# Nineteen steps of nanobody design against Immunity protein 35

The target is Immunity protein 35 from Pseudonocardiaceae, possibly just one domain of it.

Target sequence: MTCSDDHPSANGHAPATPDPELLNELAAIAHEDRPRLFAIYGTYRRDPHAPVLGWGIEFPTGGTLYRSAYDRAIHSADSAERVLEVHSLIGHVQLAWLDT

Starting nanobody, numbered sequentially like the target: EVQLVESGGGLVQPGGSLRLSCAASGRTDDIDAMAWFRQAPGQEREFVAGISWFDDNTLYADSVRGRFTNSRDNSKNTLYLQMNSLRAEDTAVYYCAALNFGHGPNLDLEAVVIYWGQGTLVTVSS

Predicted complex (target, then binder):
């Protein structure tokens, strides 16, 4: 005898379905705090026919992930500006925000 | 082969200034950028500042931005790190490094170092 209206502290029954109010709140947070999509593109200074191309996402709470079009590795950085600064050491590159 | 020789380290009071030099010699065909790293006792080595081999494009760690300036003299194949407003936490062995990015930029800049200098000690102490 136990009940859907409360849950015992032992191995009693728990709701099988998600809390719809929590799901709605999480969906709003996911939308509001979504990362911003950017690209880095240009050419190497050493060889102007060699492309620099990649994409990343920057989280509003901090942190950035980046992947080159020509490499499988995913890198982390503090910001999209940092990704741009590193690539600018070796290339004539620009940063474009692709998502608003 | 490239040889990197640092100089200019020393003892300085907090708020003081110091200029480090890194002279590069040998074949530099595979260098994309030069950088300064530092390692304090008991700490991991960390990136400080970088500069493109081909122009004056620079990159700084956030902890030194606005206080340190990286530059080079093309006629002498020499890189400089001007360190101003020095703090106790800047105490470290400073290493000059040459970087080669290959085909893909690696945001872990230490992973793309191909030549290291021997280091020069900077002590900031009151």
């Amino acid at each position: 005898m136990t009940c859907s209206d409360d849950h015992p502290s032992a191995n009693g029954h728990a709701p099988a379905t998600p809390d719809p109010e929590l799901l709605n709140e999480l969906a709003a947070i996911a939308h509001e705090d979504r990362p911003r999509l950017f690209a880095i593109y240009g050419t190497y200074r050493r060889d102007p026919h060699a492309p620099v191309l990649g994409w990343g996402i920057e989280f509003p709470t901090g942190g950035t992930l980046y992947r080159s079009a020509y490499d499988r590795a995913i890198h982390s950085a503090d910001s999209a500006e940092r990704v741009l600064e590193v690539h600018s050491l070796i290339g004539h590159v620009q940063l474009a925000w692709l998502d608003t | 082969e490239v040889q990197l020789v640092e100089s200019g380290g020393g003892l300085v009071q907090p708020g003081g200034s110091l200029r480090l030099s890194c002279a590069a010699s040998g074949r530099t065909d595979d260098i994309d950028a030069m950088a300064w790293f530092r390692q304090a006792p008991g700490q991991e080595r960390e990136f400080v500042a970088g500069i493109s081999w081909f122009d004056d494009n620079t990159l700084y760690a956030d902890s030194v931005r606005g206080r340190f300036t990286n530059s080079r003299d093309n006629s002498k194949n020499t890189l400089y790190l001007q360190m101003n407003s020095l703090r106790a936490e800047d105490t470290a062995v400073y290493y000059c490094a040459a970087l080669n990015f290959g085909h893909g930029p690696n945001l872990d800049l230490e992973a793309v170092v191909i030549y290291w200098g021997q280091g020069t000690l900077v002590t900031v102490s009151s």

Every structure and binding change here is a computational prediction, unconfirmed by measurement.

## 1. G50A, P105G

The predicted effect of G50A with P105G on target engagement is an improvement over the starting design. In CDR2, A50 adds a methyl group that rests against the target's L89, which glycine only grazed. In CDR3, G105 gives up proline's packing on target H87 and skims Y66, S68 and their neighbours. Better hydrophobic filling or a freer loop could be responsible. This design becomes the reference.

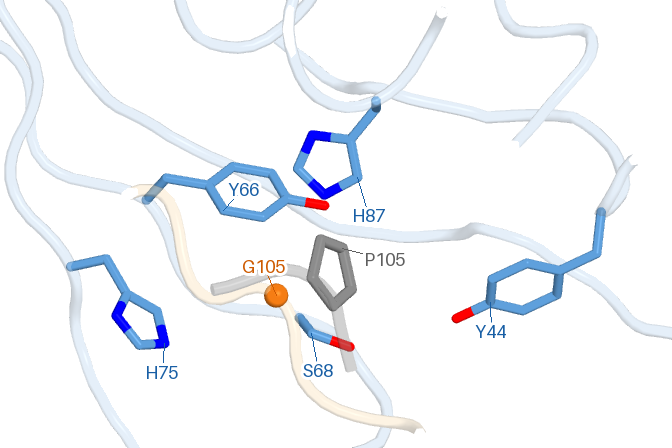
P105G near target Y66, S68, H75 and H87, with the old side chain gray, the new one orange and target residues blue. Throughout, dashed lines are the polar contacts of just the one model drawn; the text follows the consensus of the predictions, so the two can differ.

## 2. S52M, N57W, H103W, L107I

S52M, N57W, H103W and L107I probably make a far worse binder. No reliable complex emerges, so only the old contacts offer clues. S52 hydrogen-bonded to the target's L89 backbone, N57 lay against S88, and L107 against H75, V83 and V86. Bulkier CDR2 residues may crowd the target's helix, but no single substitution can be blamed.

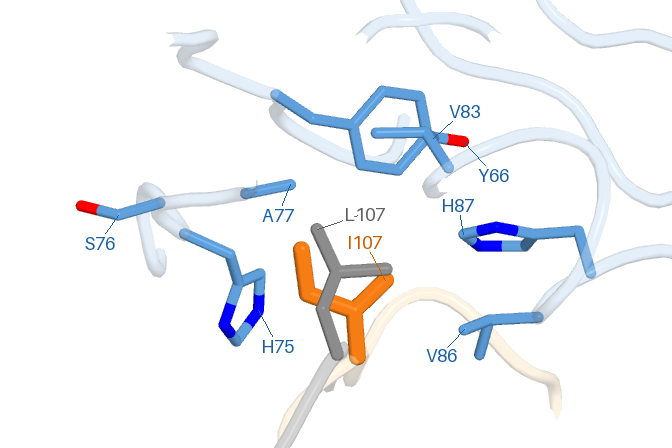
L107I beside target H75, V83 and V86.

## 3. I51Y, S52V, L59E, G105D

The binder receives I51Y, S52V, L59E and G105D, and a large predicted impairment follows. Its placement is uncertain. L59 in CDR2 covered the target's R82, E85, V86 and L89, so glutamate would bring charge to a partly greasy patch beside another acid. Valine also lacks the hydrogen-bonding hydroxyl of S52.

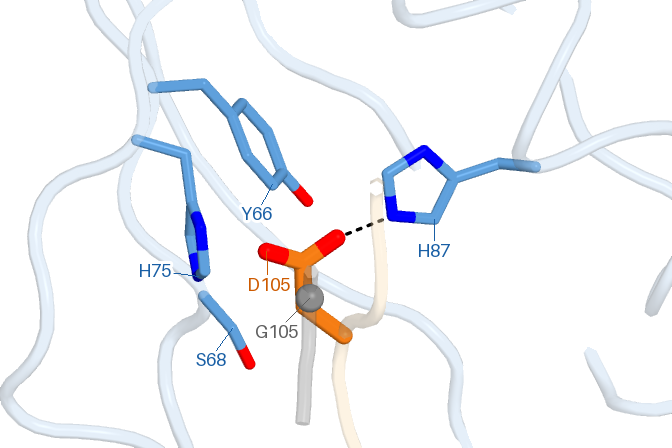
G105D near target Y66, S68, H75 and H87.

## 4. D30Y, G104F, L107I, L109E

Basically, D30Y, G104F, L107I and L109E push predicted binding sharply downward. The model finds no dependable arrangement. Of the replaced residues only L107 made substantial target contact, although a lost CDR3 glycine or a charge near target V86 might also matter.

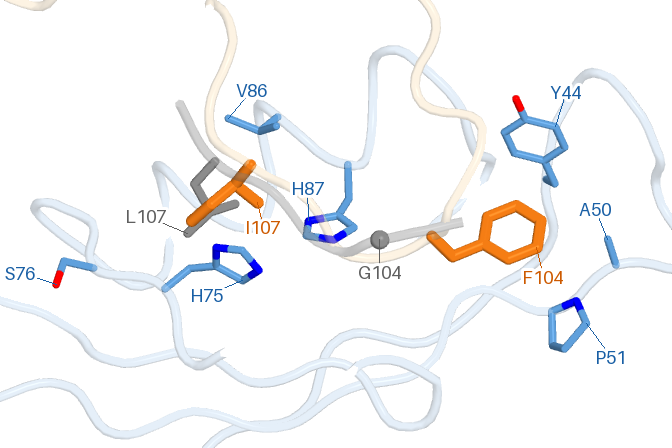
L107I and G104F with target Y44, P51, H75 and V86.

## 5. G104N, L109N

With G104N and L109N, modelled engagement is greatly reduced relative to the reference. N104 reaches the target's D71, but N109 loses leucine's light touch on V86, and binder L107 slips off target V83. These shifts are small for such a drop, so the two CDR3 positions may help shape the loop.

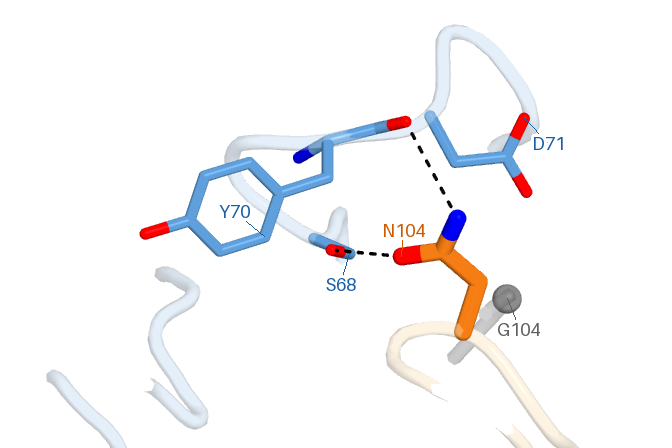
G104N beside target S68, Y70 and D71.

## 6. D30R, F54L, L59I

D30R, F54L and L59I probably give a worse binder. In CDR1, R30 only grazes the target's R46, as aspartate did. In CDR2, L54 keeps target R45 but loses R46, while I59 loses R82. An aromatic ring offers arginines a broad face that leucine lacks, which may explain part of the decline.

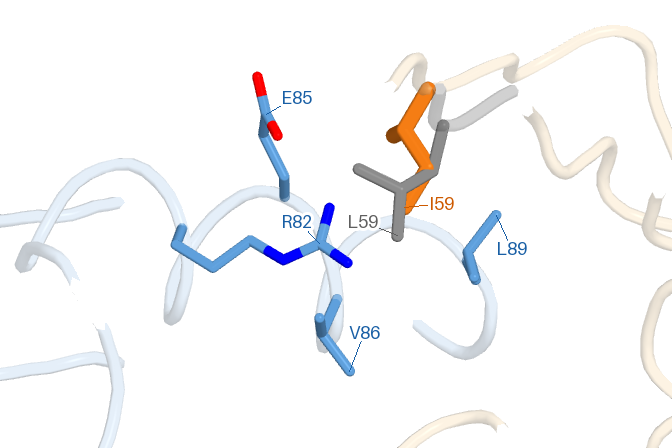
L59I against target R82, E85, V86 and L89.

## 7. D55E

Changing CDR2 by D55E has no net predicted effect on binding. The longer glutamate keeps the salt bridge to the target's R45, packs against it and reaches H92 for a hydrogen bond. Either acid seems to suit this site, and the reference keeps D55 for now.

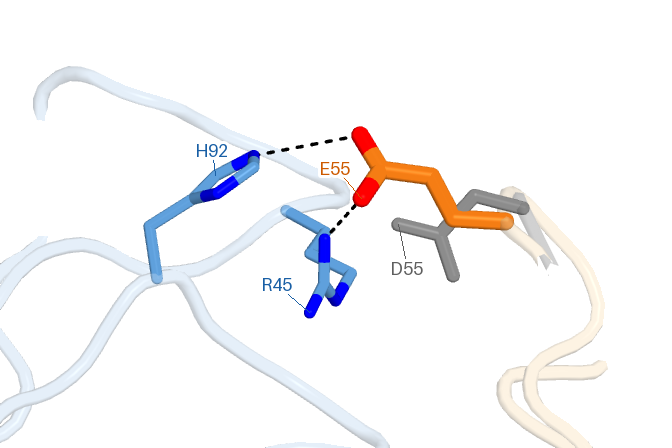
D55E with target R45 and H92.

## 8. D55E, H103W, L107V

Together, D55E, H103W and L107V push predicted binding upward. E55 repeats its contacts from step 7. Where histidine merely brushed the target's Y44, W103 packs against Y70 and makes backbone hydrogen bonds with Y44 and S68. The smaller V107 trades target H75, V83 and V86 for A77. Since D55E alone was neutral, the CDR3 pair likely matters, perhaps by seating a larger ring on an aromatic patch. All three enter the reference.

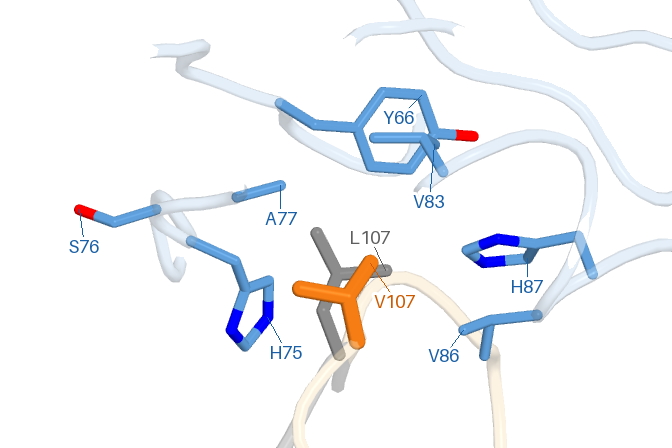
L107V among target H75, A77, V83 and V86.

## 9. D29S, L59K, F101A

The computed effect of D29S, L59K and F101A is far weaker engagement. No trustworthy structure results. In CDR3, F101 spanned the target's V86, L89 and I90, a hydrophobic surface that alanine could hardly cover. Lysine would also put a charge where L59 met V86. D29 bonded to target R46 through backbone, which serine could in principle preserve.

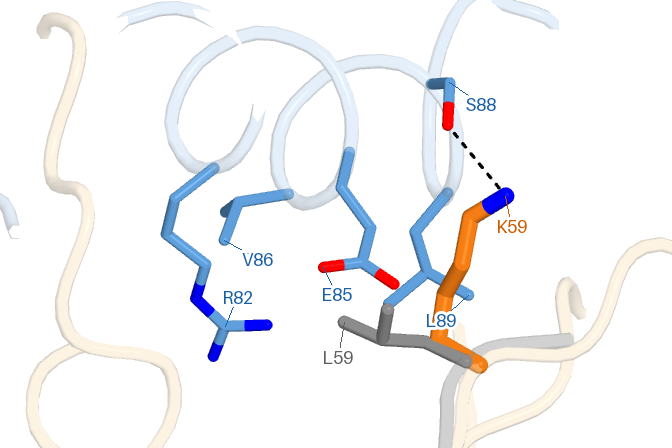
L59K near target R82, E85, V86 and L89.

## 10. D32S

D32S probably makes a far worse binder. D32 in CDR1 formed a salt bridge with the target's R46, whereas serine only brushes I90. The backbone hydrogen bond from binder D30 to R46 goes too, as does that from W103 to target S68. As a lone substitution, this is good evidence that the acid anchors CDR1.

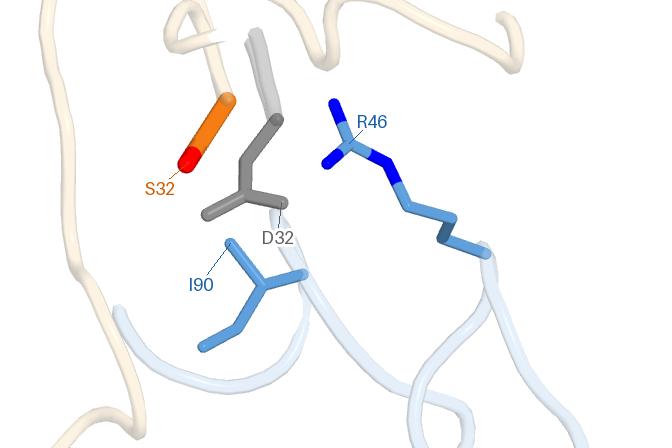
D32S beside target R46 and I90.

## 11. S52Y, F54H, G104Y, L109F

The binder takes S52Y, F54H, G104Y and L109F, and the expected consequence is severe impairment. The complex cannot be placed reliably. Tyrosines replace two small residues that hydrogen-bonded to the target, S52 at L89 and G104 at Y44, so crowding is plausible. F54's packing on target R46 may suffer as well.

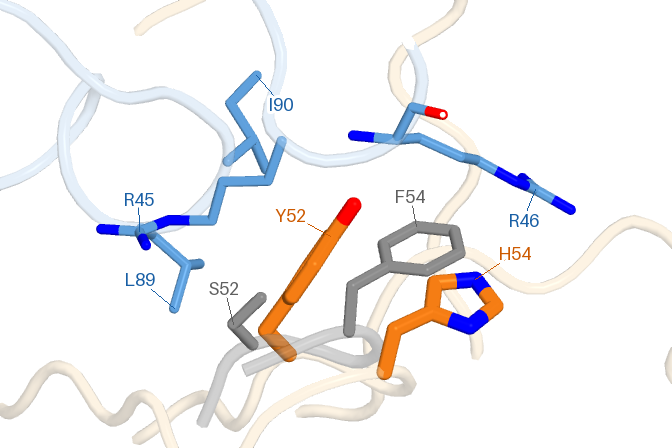
S52Y and F54H near target R45, R46, L89 and I90.

## 12. A111E

Basically, A111E moves predicted binding upward. This CDR3 alanine had no consistent target contact, and glutamate only just reaches the target's H75. Binder W103 also gains packing on target P51. Such modest changes do not clearly explain the gain, though the loop may settle differently. E111 joins the reference.

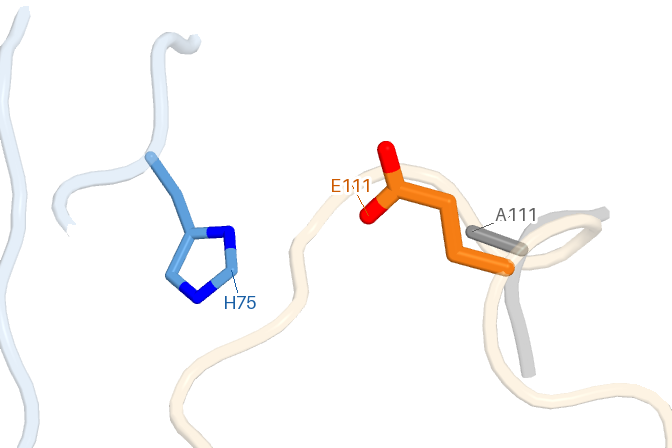
A111E near target H75.

## 13. S52G, N57K

With S52G and N57K, predicted engagement is comparable to the reference. G52 loses the hydrogen bond to the target's L89 backbone. K57 still lies against target R45 but swaps a hydrogen bond for like-charge proximity. Binder L59 and L109 gain packing on L89, perhaps compensating. Serine's bond looks dispensable, but neither substitution is kept.

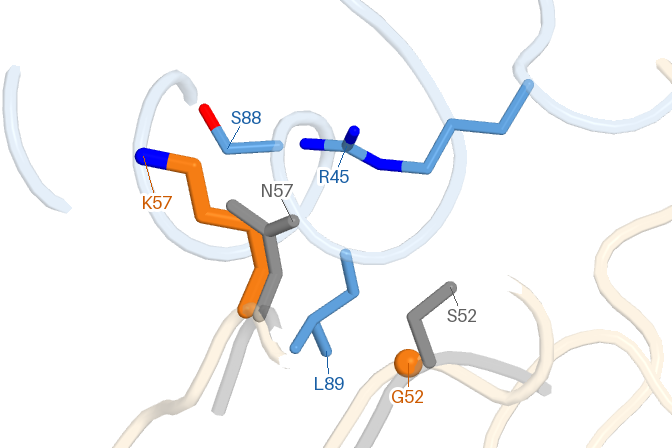
S52G and N57K with target R45, S88 and L89.

## 14. A50I, F101V, G105Q

A50I, F101V and G105Q probably yield a much poorer binder. The model offers no convincing complex. Isoleucine may overfill the space where A50 met the target's L89, and valine may fall short of F101's reach across V86 and I90. Glutamine adds bulk where G105 ran near target S68 and H87.

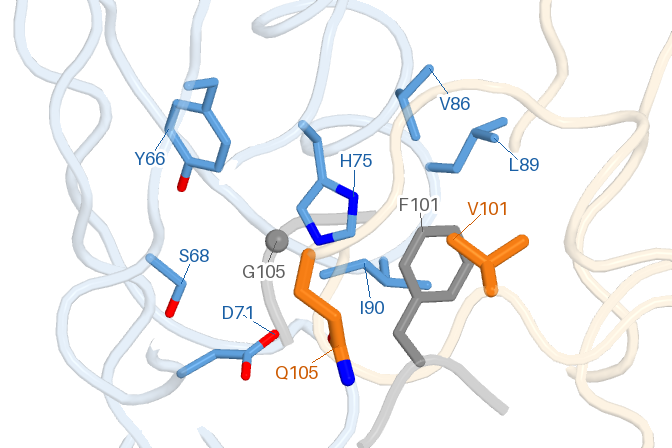
G105Q and F101V near target S68, H75, V86 and I90.

## 15. D32N, L59F, L99E

Next come D32N, L59F and L99E, and what follows is a large predicted loss of binding. The pose is too uncertain to read. Asparagine cannot keep D32's salt bridge to the target's R46, echoing step 10. Phenylalanine may fit poorly against target E85 and V86, and E99 would bring charge near L89.

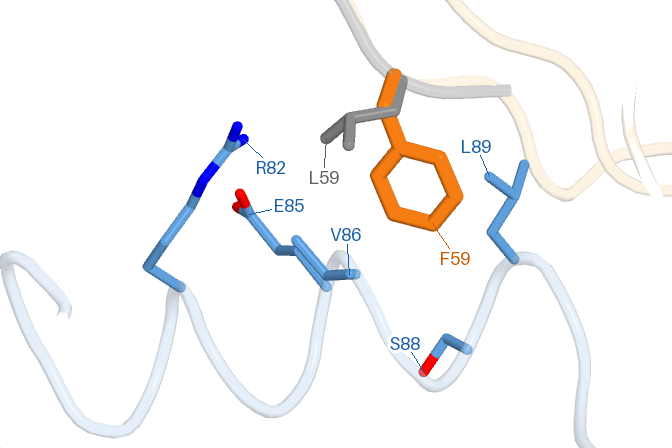
L59F, laid onto the earlier design's pose, with target R82, E85, V86 and L89.

## 16. E110R

E110R essentially leaves predicted binding where it was. Neither side chain at this CDR3 position touches the target consistently, which may be why a charge reversal is tolerated. The reference stays unchanged.

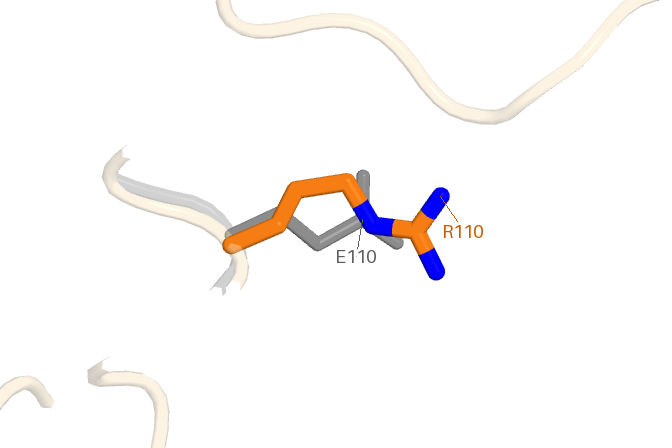
E110R, with no target residue close enough to draw.

## 17. S52N, V107L

S52N with V107L reduces modelled engagement relative to the reference. N52 keeps the hydrogen bond to the target's L89 backbone but packs on R45 instead of L89. L107 regains target H75, V83 and V86. Meanwhile, binder D32, F54 and F101 lose packing on target I90, R45 and V86, respectively. The larger side chains may gain local contact by displacing other parts of the binder.

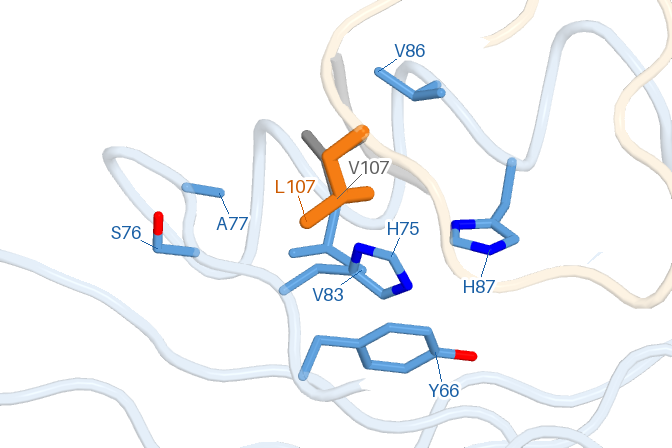
V107L among target H75, A77, V83 and V86.

## 18. D32I, G105H

D32I and G105H probably make a far weaker binder. No credible placement is found. Isoleucine might suit the target's I90 but cannot pair with the charge of R46. Histidine may crowd the space near target H75 and H87, although losing D32 could suffice by itself.

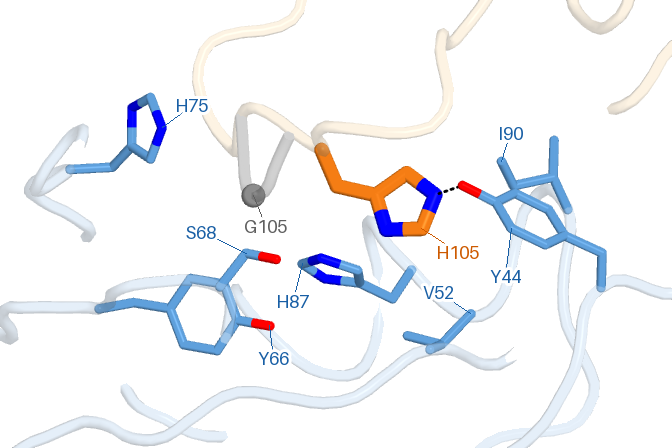
G105H near target Y66, S68, H75 and H87.

## 19. D30R, G102A, W103F, E110R

The binder is changed by D30R, G102A, W103F and E110R, and the predicted result is enhanced binding. F103 keeps tryptophan's contacts with the target's A50, P51, Y70 and S68, adding packing and a backbone hydrogen bond at Y44. Binder D32 and F101 also settle against Y44.

In exchange, R30 and A102 lose backbone hydrogen bonds to target R46 and Y44, respectively, as do binder D29 to R46 and S52 to L89. R110 stays out of contact. Closer packing around Y44 may outweigh these losses, but no variant isolates the cause. All four substitutions are kept.

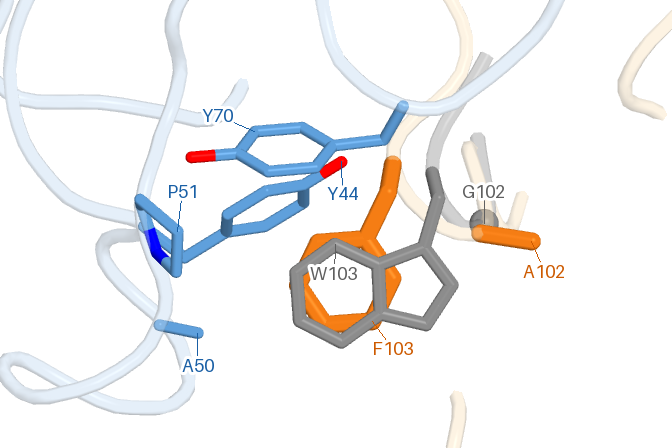
W103F and G102A with target Y44, A50, P51 and Y70.

## The resulting design

Step 19 gives the best design overall, with a confidently modelled interface and far better predicted binding than the start. It carries D30R, G50A, D55E, G102A, H103F, P105G, L107V, E110R and A111E.

Final sequence: EVQLVESGGGLVQPGGSLRLSCAASGRTDRIDAMAWFRQAPGQEREFVAAISWFEDNTLYADSVRGRFTNSRDNSKNTLYLQMNSLRAEDTAVYYCAALNFAFGGNVDLREVVIYWGQGTLVTVSS

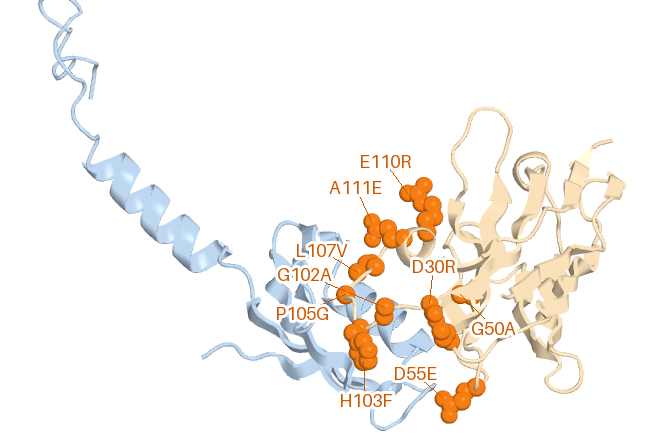
The final complex, with the target pale blue, the binder pale orange and side chains that differ from the start as orange spheres.

## What this target wants

At the target's R45 and R46, the predictions favor acids backed by an aromatic ring. Binder D32, paired with R46, has the clearest support, since every design replacing it fared far worse. Position 55 accepts either acid opposite R45, and F54 lies against both arginines.

Along the target's helix from R82 to I90, they favor fitted hydrophobic side chains: binder A33 and A50 at L89, L59 at V86, and F101 across V86 and I90. At the target's Y44, P51 and Y70, they favor phenylalanine or tryptophan at binder position 103. The best designs also have V107 against target A77, and E111, which helps for unclear reasons. Position 110 tolerates either charge.

The predictions argue for avoiding anything larger than serine at binder position 52, replacing G104 or G105, shrinking F101, or putting charge at 59. These warnings come from combined substitutions, so each is less certain than the case for keeping D32.